Target, Loki profilin-1 from Archaea: MSEKIEGIIDDLLNLEENAHGIAIIGKDGKIITQTENWNISNDLDKLNEFLNEKLALGKKGITSLSIQGIKYMIVENTEERKIGTNITGKGHVVICPIPIGGTGALITYVNPRAGPRDVLFNVQEYAKKLTDLI

Starting binder: SRLLPAEERERILRRLIREYARYVRENGFDARESMRELIREIRRPFAEAKDPQLAFMGAVGQVRRFMYLAKRAVRRR

The two are predicted to dock like this:
Amino acid sequence: MSEKIEGIIDDLLNLEENAHGIAIIGKDGKIITQTENWNISNDLDKLNEFLNEKLALGKKGITSLSIQGIKYMIVENTEERKIGTNITGKGHVVICPIPIGGTGALITYVNPRAGPRDVLFNVQEYAKKLTDLI
Amino acid sequence: SRLLPAEERERILRRLIREYARYVRENGFDARESMRELIREIRRPFAEAKDPQLAFMGAVGQVRRFMYLAKRAVRRR
């Protein structure tokens, strides 16, 4: 895995204290990396389905997603960002497709004591940094 | 999709803590002080969270952050 990608992950984790887990999916739908605490491998097919869905006018698309045993209700689903929250207070997930509307992604687990949108700007900025690397 | 078992969470966290301890010892940090600070920060998630899985997520984050800061300090020498 690229040393440059690992450096970007470390910078994000240091900058954004409410990001507690990170995973990156390449444009080919394969896991590039994941932090030791957040294994997405068993949920990769569903994540790829989510990243590859196309929403027709009036369709909601996927409404929930499980990662590492935690179920997230999808509360925002756009080409720029996908946001899920666990309704029993077990945290949030913020997914930024790479590129926008693409099939790669920067995926971040968010501390339940924060709002999912508290990390959004930083995750989006770091997804941009990854665009030419994945 | 499944939660990580408690044994696996403990193994991961112990491994990361050992890696940090080795790094600070080998790179001229005050190892006792460095470890005391890390342990203090790791204990906070476990004291605050009732769910061990959630505490684990935060604890690993802290170990990674401490390792990152130590490596950055070495690079700036």
């Amino acid at each position: 895995m690229s040393e440059k990608i690992e450096g970007i992950i470390d910078d994000l984790l240091n900058l954004e204290e409410n990001a507690h887990g990170i995973a990156i999916i390449g444009k080919d739908g394969k896991i590039i990396t994941q932090t030791e605490n957040w294994n997405i491998s068993n949920d990769l097919d569903k994540l790829n389905e989510f990243l590859n869905e196309k929403l027709a006018l009036g369709k909601k698309g996927i409404t929930s997603l499980s990662i590492q045993g935690i179920k997230y209700m999808i509360v925002e689903n756009t080409e720029e960002r996908k946001i899920g929250t666990n309704i029993t207070g077990k945290g949030h997930v913020v997914i930024c497709p790479i590129p926008i509307g693409g099939t790669g992604a920067l995926i971040t687990y968010v501390n339940p004591r924060a709002g999912p949108r508290d990390v959004l700007f930083n995750v989006q900025e770091y997804a941009k940094k990854l665009t030419d690397l994945i | 999709s499944r939660l990580l078992p408690a044994e696996e969470r403990e193994r991961i966290l112990r491994r990361l803590i050992r890696e940090y301890a080795r790094y600070v010892r080998e790179n001229g940090f005050d190892a006792r002080e460095s470890m005391r600070e890390l342990i203090r920060e790791i204990r906070r998630p476990f004291a605050e969270a009732k769910d061990p899985q959630l505490a684990f997520m935060g604890a690993v984050g802290q170990v990674r952050r401490f390792m990152y800061l130590a490596k950055r300090a070495v690079r700036r020498r």

None of these binders has been made or tested; every structure and binding effect is a prediction.

## Mutant 1: E19R and F56Y

The starting binder is the first reference. Its E19, in helix 1, has no lasting target contact, while F56, in helix 3, rests against target loop residue N37. Would E19R with F56Y likely compromise the binder's hold?

Prediction: Yes, severely. No reliable bound structure emerges. The charge reversal or the added hydroxyl could be responsible, and the pair cannot be separated here.

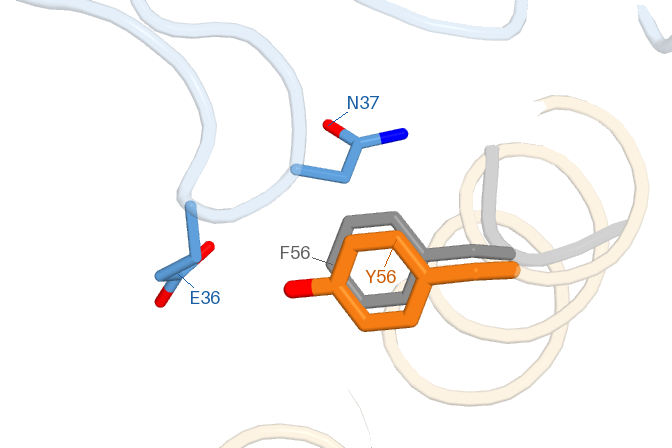
F56Y near target E36 and N37, with the old side chain gray, the new one orange and target residues blue. Only one of the repeated predictions is pictured each time, with dashes for its possible hydrogen bonds; the text counts only contacts that most of the models share.

## Mutant 2: L4P and F56Y

Binder L4, in the N-terminal loop, lies against target Q68, and F56 against target N37. Does L4P with F56Y improve or worsen binding?

Prediction: It worsens it greatly, leaving the binder's placement uncertain. Both mutants so far share F56Y, which casts suspicion on the hydroxyl without isolating it.

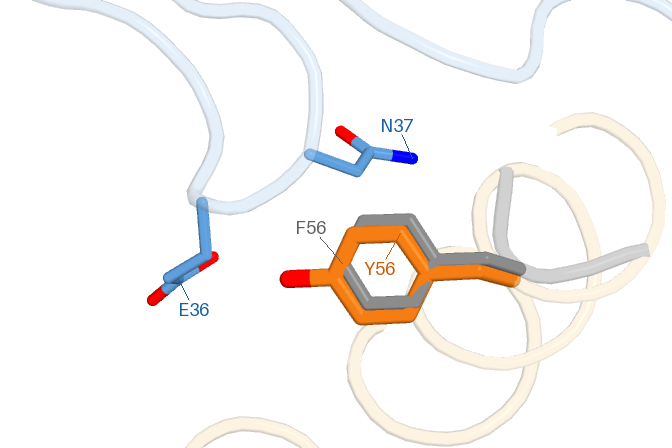
F56Y beside target E36 and N37.

## Mutant 3: L4H and Y68L

Binder L4 touches target Q68. Binder Y68, in helix 3, lies across D10, D11 and N14 of a target helix and hydrogen-bonds to D11. If I introduce L4H and Y68L, does binding go down?

Prediction: Yes, it drops sharply, with no dependable binding position. Leucine lacks tyrosine's broad ring and hydrogen-bonding hydroxyl, a plausible cost on this polar surface, though L4H may contribute.

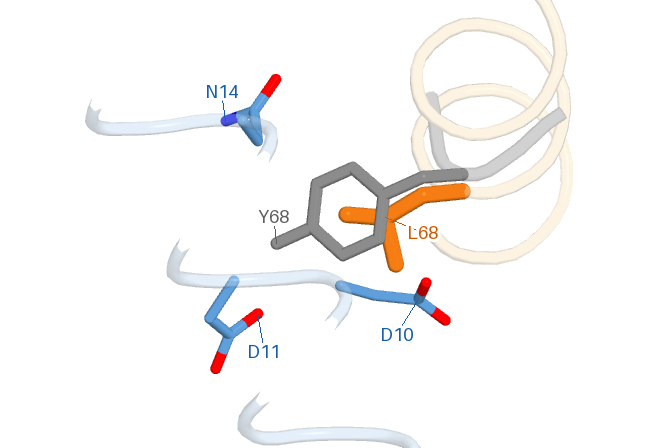
Y68L with target D10, D11 and N14.

## Mutant 4: I12V

Binder I12, in helix 1, sits against target loop residue E36. Would I12V likely weaken the hold?

Prediction: Yes, by a wide margin. Valine still reaches E36, but binder R64 loses its contact with target L13. These small differences do not readily explain so large a drop.

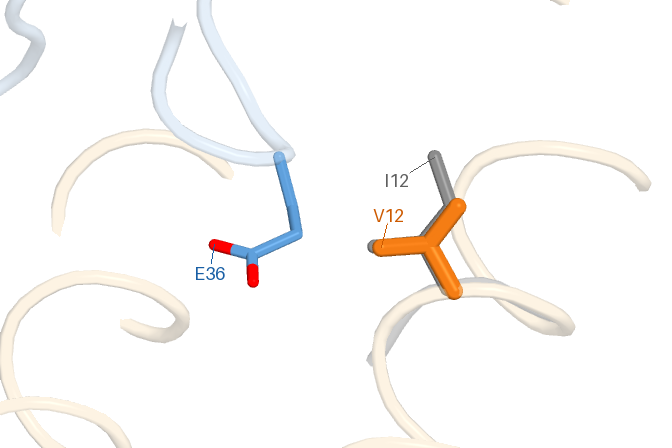
I12V next to target E36.

## Mutant 5: G61A

Binder G61, in helix 3, only grazes target N37. Can you tell me whether G61A improves or worsens binding?

Prediction: It improves it. The new methyl group meets H20 on a target strand. It probably fills a small gap, and alanine also suits a helix better than glycine. This mutant becomes the reference.

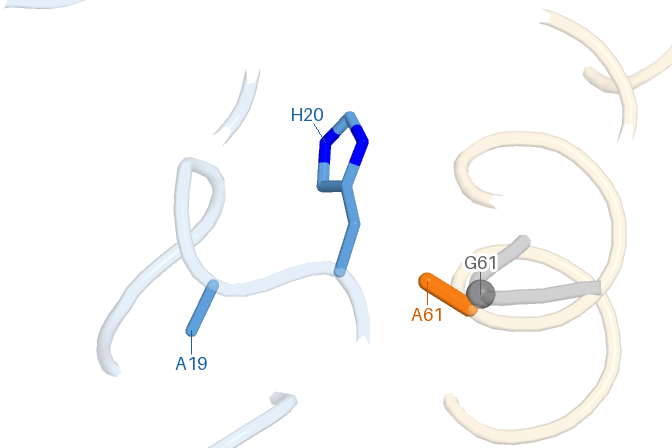
G61A beside target A19 and H20.

## Mutant 6: L4R

Binder L4 leans on target Q68. So if I introduce L4R, does binding go down?

Prediction: Yes, it drops. Arginine finds no stable partner, and binder S1 loses its hydrogen bonds to target D43 and the backbone of Q68 and G69. Binder Q53 gains a hydrogen bond to the Q68 backbone, apparently too little to compensate. The long, charged side chain may unsettle the binder's N-terminal loop.

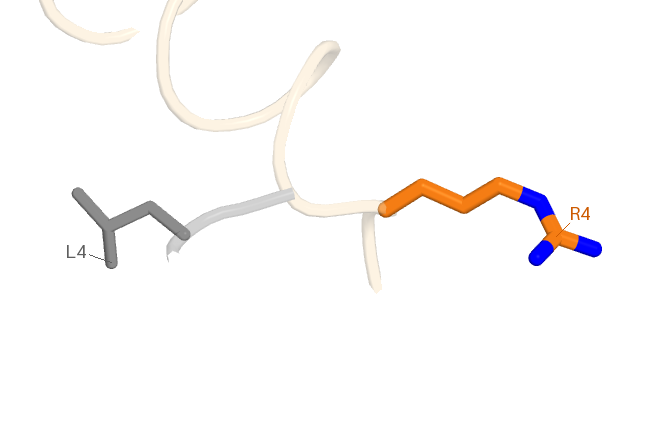
L4R, with the old binder superimposed on the new pose and no target residue near enough to draw.

## Mutant 7: R64H

Binder R64, in helix 3, forms salt bridges with target E6, D10 and E36 and lies against L13 and T35. Would R64H likely compromise the hold?

Prediction: Yes, badly, and no trustworthy complex results. Histidine is shorter and mostly uncharged, so it probably cannot span this acidic cluster as arginine does.

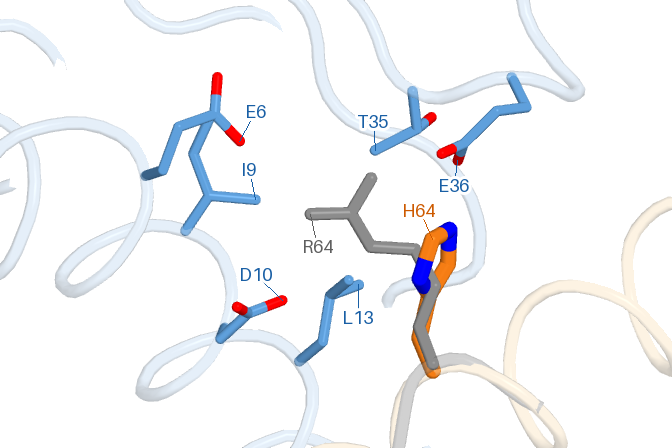
R64H, superimposed on the earlier design's pose, among target E6, I9, D10, L13, T35 and E36.

## Mutant 8: R15V and R64S

Binder R15, in helix 1, just brushes target E36, while R64 bridges the acidic cluster. Does R15V with R64S help or harm binding?

Prediction: It harms it greatly, and the bound arrangement is unresolved. Both substitutions remove positive charge near E36. Losing R64 is the likelier cause, given mutant 7, but R15V may add to it.

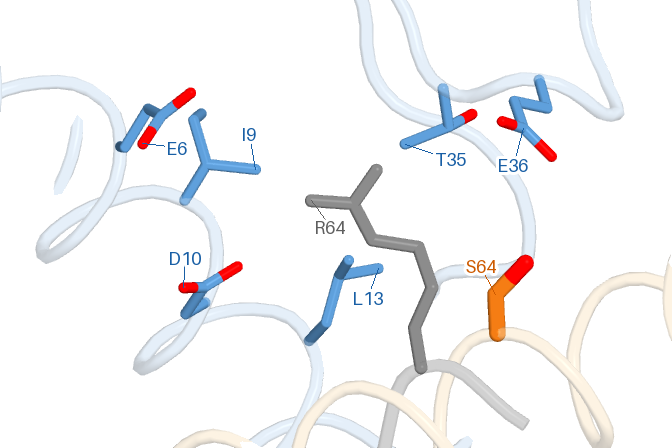
R64S among target E6, I9, D10, L13, T35 and E36.

## Mutant 9: L4P and F56L

Binder L4 and F56 contact target Q68 and N37, respectively. If I introduce L4P and F56L, does binding fall?

Prediction: Yes, steeply, with no convincing placement on the target. Leucine may cover N37 less well than a flat ring, but the accompanying proline leaves the cause open.

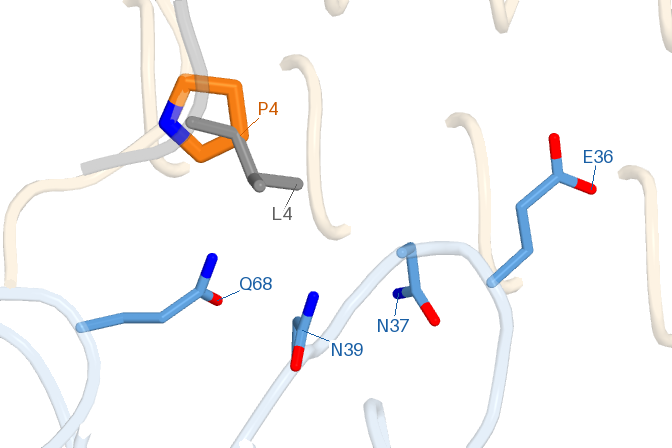
L4P with target E36, N37, N39 and Q68.

## Mutant 10: L54V and L69R

In binder helix 3, L54 rests on target loop residue K90, and L69 hardly reaches target N14. Would L54V with L69R likely compromise the hold?

Prediction: Unlikely; the hold would probably tighten. V54 touches both K90 and P112 of the target, and R69 hydrogen-bonds to N14. New packing also appears between binder E48 and target R113, binder M57 and target H20, and binder R65 and target L13.

The compact valine may let the helix settle closer, while arginine offers the polar N14 a partner that leucine cannot. Neither substitution can be credited alone, and both carry into the new reference.

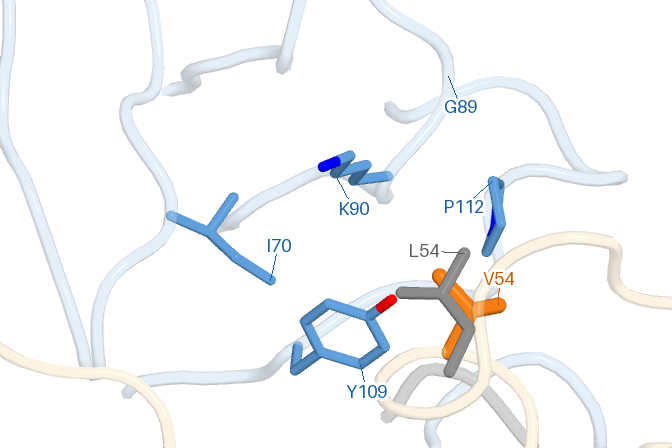
L54V with target I70, G89, K90, Y109 and P112.

## Mutant 11: I12H and R64K

Binder I12 contacts target E36, and R64 pairs with target E6, D10 and E36. Does I12H with R64K improve or worsen binding?

Prediction: It worsens it greatly. H12 only skims E36. K64 keeps the E36 salt bridge and the packing against L13 and T35, but loses E6 and D10. Lysine's single amine probably cannot replace arginine's broad guanidinium group, although I12H may share the blame.

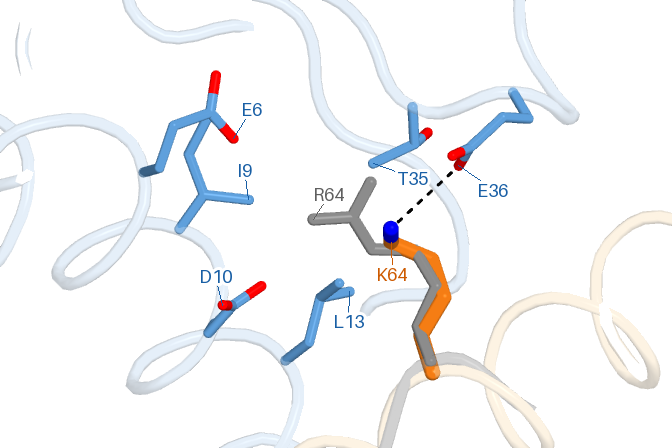
R64K among target E6, I9, D10, L13, T35 and E36.

## Mutant 12: S1N and R64H

Binder S1 hydrogen-bonds to target D43 and the backbone of Q68 and G69, while R64 engages the acidic cluster. So if I introduce S1N and R64H, does binding go down?

Prediction: Yes, it drops. N1 makes only glancing contact with target D43, S66 and G69, and H64 retains just L13. Binder R15 forms a salt bridge with target E36, while binder I12 loses its packing there. The lost polar bonds at either substituted position could explain the decline.

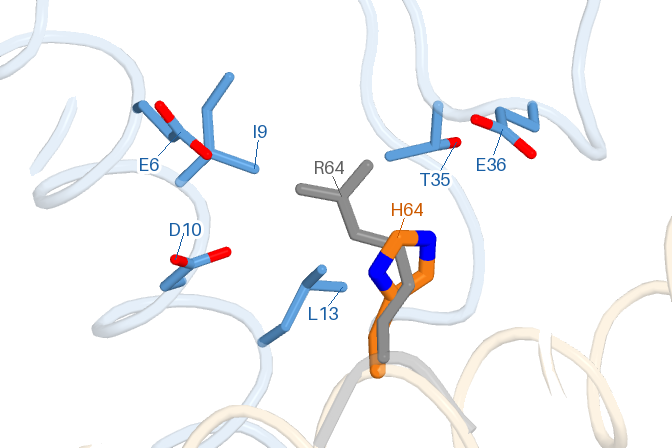
R64H with target E6, I9, D10, L13, T35 and E36.

## Mutant 13: L4P

Binder L4 lies against target Q68. Would L4P by itself likely loosen the hold?

Prediction: Unlikely; the hold probably stays the same. Proline keeps the Q68 contact, and binder L3 gains one with target I70. This points toward the F56 substitutions as the trouble in mutants 2 and 9, though those used earlier references. The reference is unchanged.

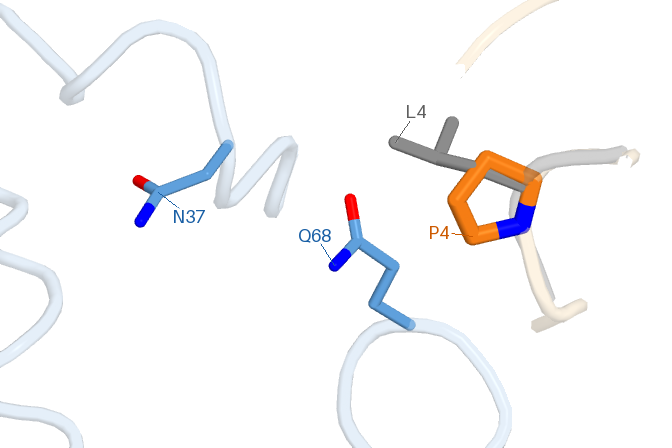
L4P near target N37 and Q68.

## Mutant 14: L4V and I12V

Binder L4 touches target Q68, and I12 touches target E36. Can you tell me whether L4V with I12V improves or worsens binding?

Prediction: Neither; it looks neutral and is not carried forward. Both valines preserve those contacts, and binder R2 gains a backbone-to-backbone hydrogen bond with target G69. The large cost of I12V in mutant 4 therefore seems to depend on the surrounding sequence.

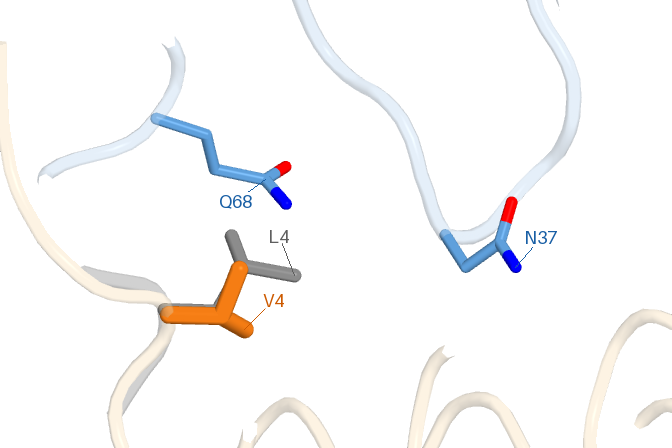
L4V near target N37 and Q68.

## Mutant 15: S1T and L3Y

In the binder's N-terminal loop, S1 hydrogen-bonds to target D43, Q68 and G69, and L3 rests on G69. If I introduce S1T and L3Y, does binding go down?

Prediction: No, it holds steady. T1 keeps serine's hydrogen bonds, presumably through its similar hydroxyl, and adds packing against target S66 and G69. Y3 covers target G69 and I70, while binder Q53 touches target Q68 and bonds to its backbone. The extra contacts bring no clear benefit, so the reference stays.

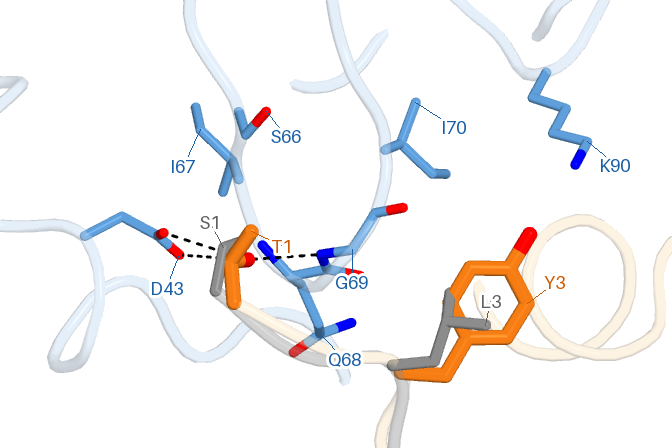
S1T and L3Y with target D43, S66, I67, Q68, G69, I70 and K90.

## Mutant 16: L4Q

Binder L4 sits against target Q68. Would L4Q likely compromise the hold?

Prediction: Unlikely; it should stay much the same. Glutamine also lies against Q68, suggesting that this contact need not be hydrophobic. The reference keeps leucine.

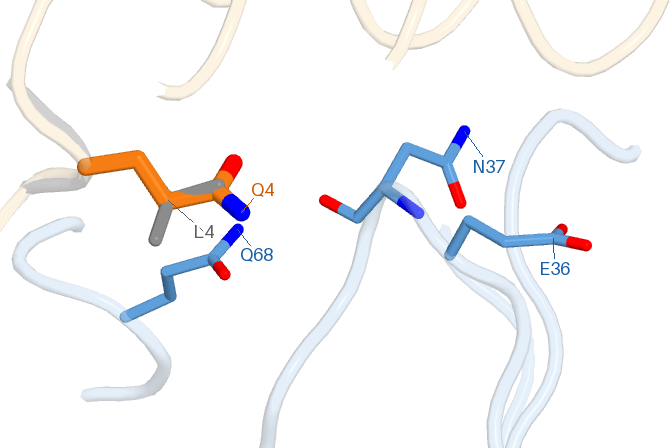
L4Q with target E36, N37 and Q68.

## Mutant 17: R72V

Binder R72, in helix 3, makes only faint contact with target N14. Does R72V improve or worsen binding?

Prediction: Neither; it looks neutral. Valine has no persistent target contact, and the arginine was probably contributing little. The substitution is not kept.

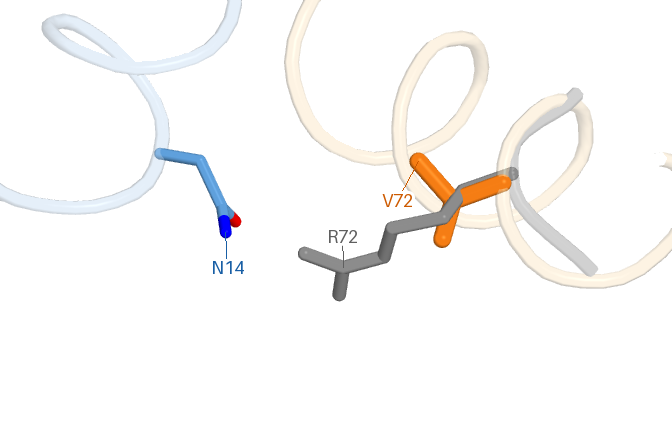
R72V near target N14.

## The resulting binder

The best design is mutant 10, carrying L54V, G61A and L69R. It is predicted to bind far better than the starting binder, with a confidently modelled interface.

Final binder: SRLLPAEERERILRRLIREYARYVRENGFDARESMRELIREIRRPFAEAKDPQVAFMGAVAQVRRFMYRAKRAVRRR

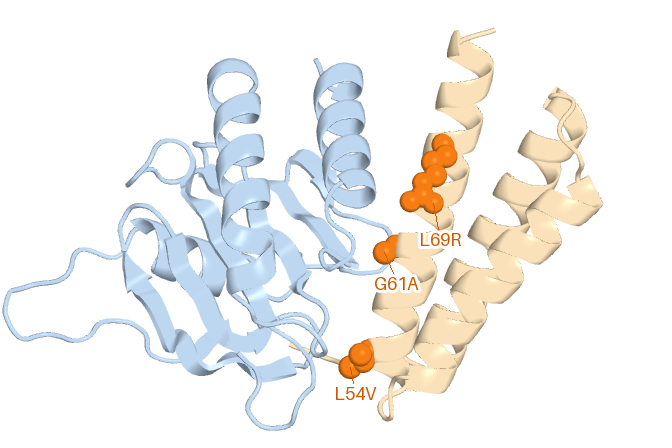
The whole final complex, with the target pale blue, the binder pale orange and side chains that differ from the start as orange spheres.

## What does this target want from a binder?

The predictions favor an interface built on binder helix 3, with arginine at position 64 reaching target E6, D10 and E36. Every mutant with histidine, serine or lysine there fares worse. Nearby, binder Y68 supplies a ring and a hydroxyl for target D10, D11 and N14. Binder R65, never varied, hydrogen-bonds to the backbone of target L13, E16, E17 and A19.

Nonpolar side chains line the earlier part of the helix. Alanine is favored over glycine at binder position 61, facing target H20. Binder F56, M57 and V60 gather around target N37, with M57 also reaching H20, W38 and Y109. Phenylalanine looks safer at 56 than tyrosine or leucine, though neither was tried alone. Binder V54 and R69 are favored as a pair, facing target K90 and P112, and target N14, respectively. Salt bridges from binder E48 and D51 to target R113 and K90 persist but were not probed.

At the edges, the predictions favor a small hydroxyl side chain at binder position 1, and isoleucine is the safer choice at 12. Position 4 accepts leucine, proline, glutamine and, alongside I12V, valine, while position 72 tolerates losing its charge. The changes to avoid for predicted binding are replacing R64, putting arginine at position 4 and, less certainly, altering F56 or Y68.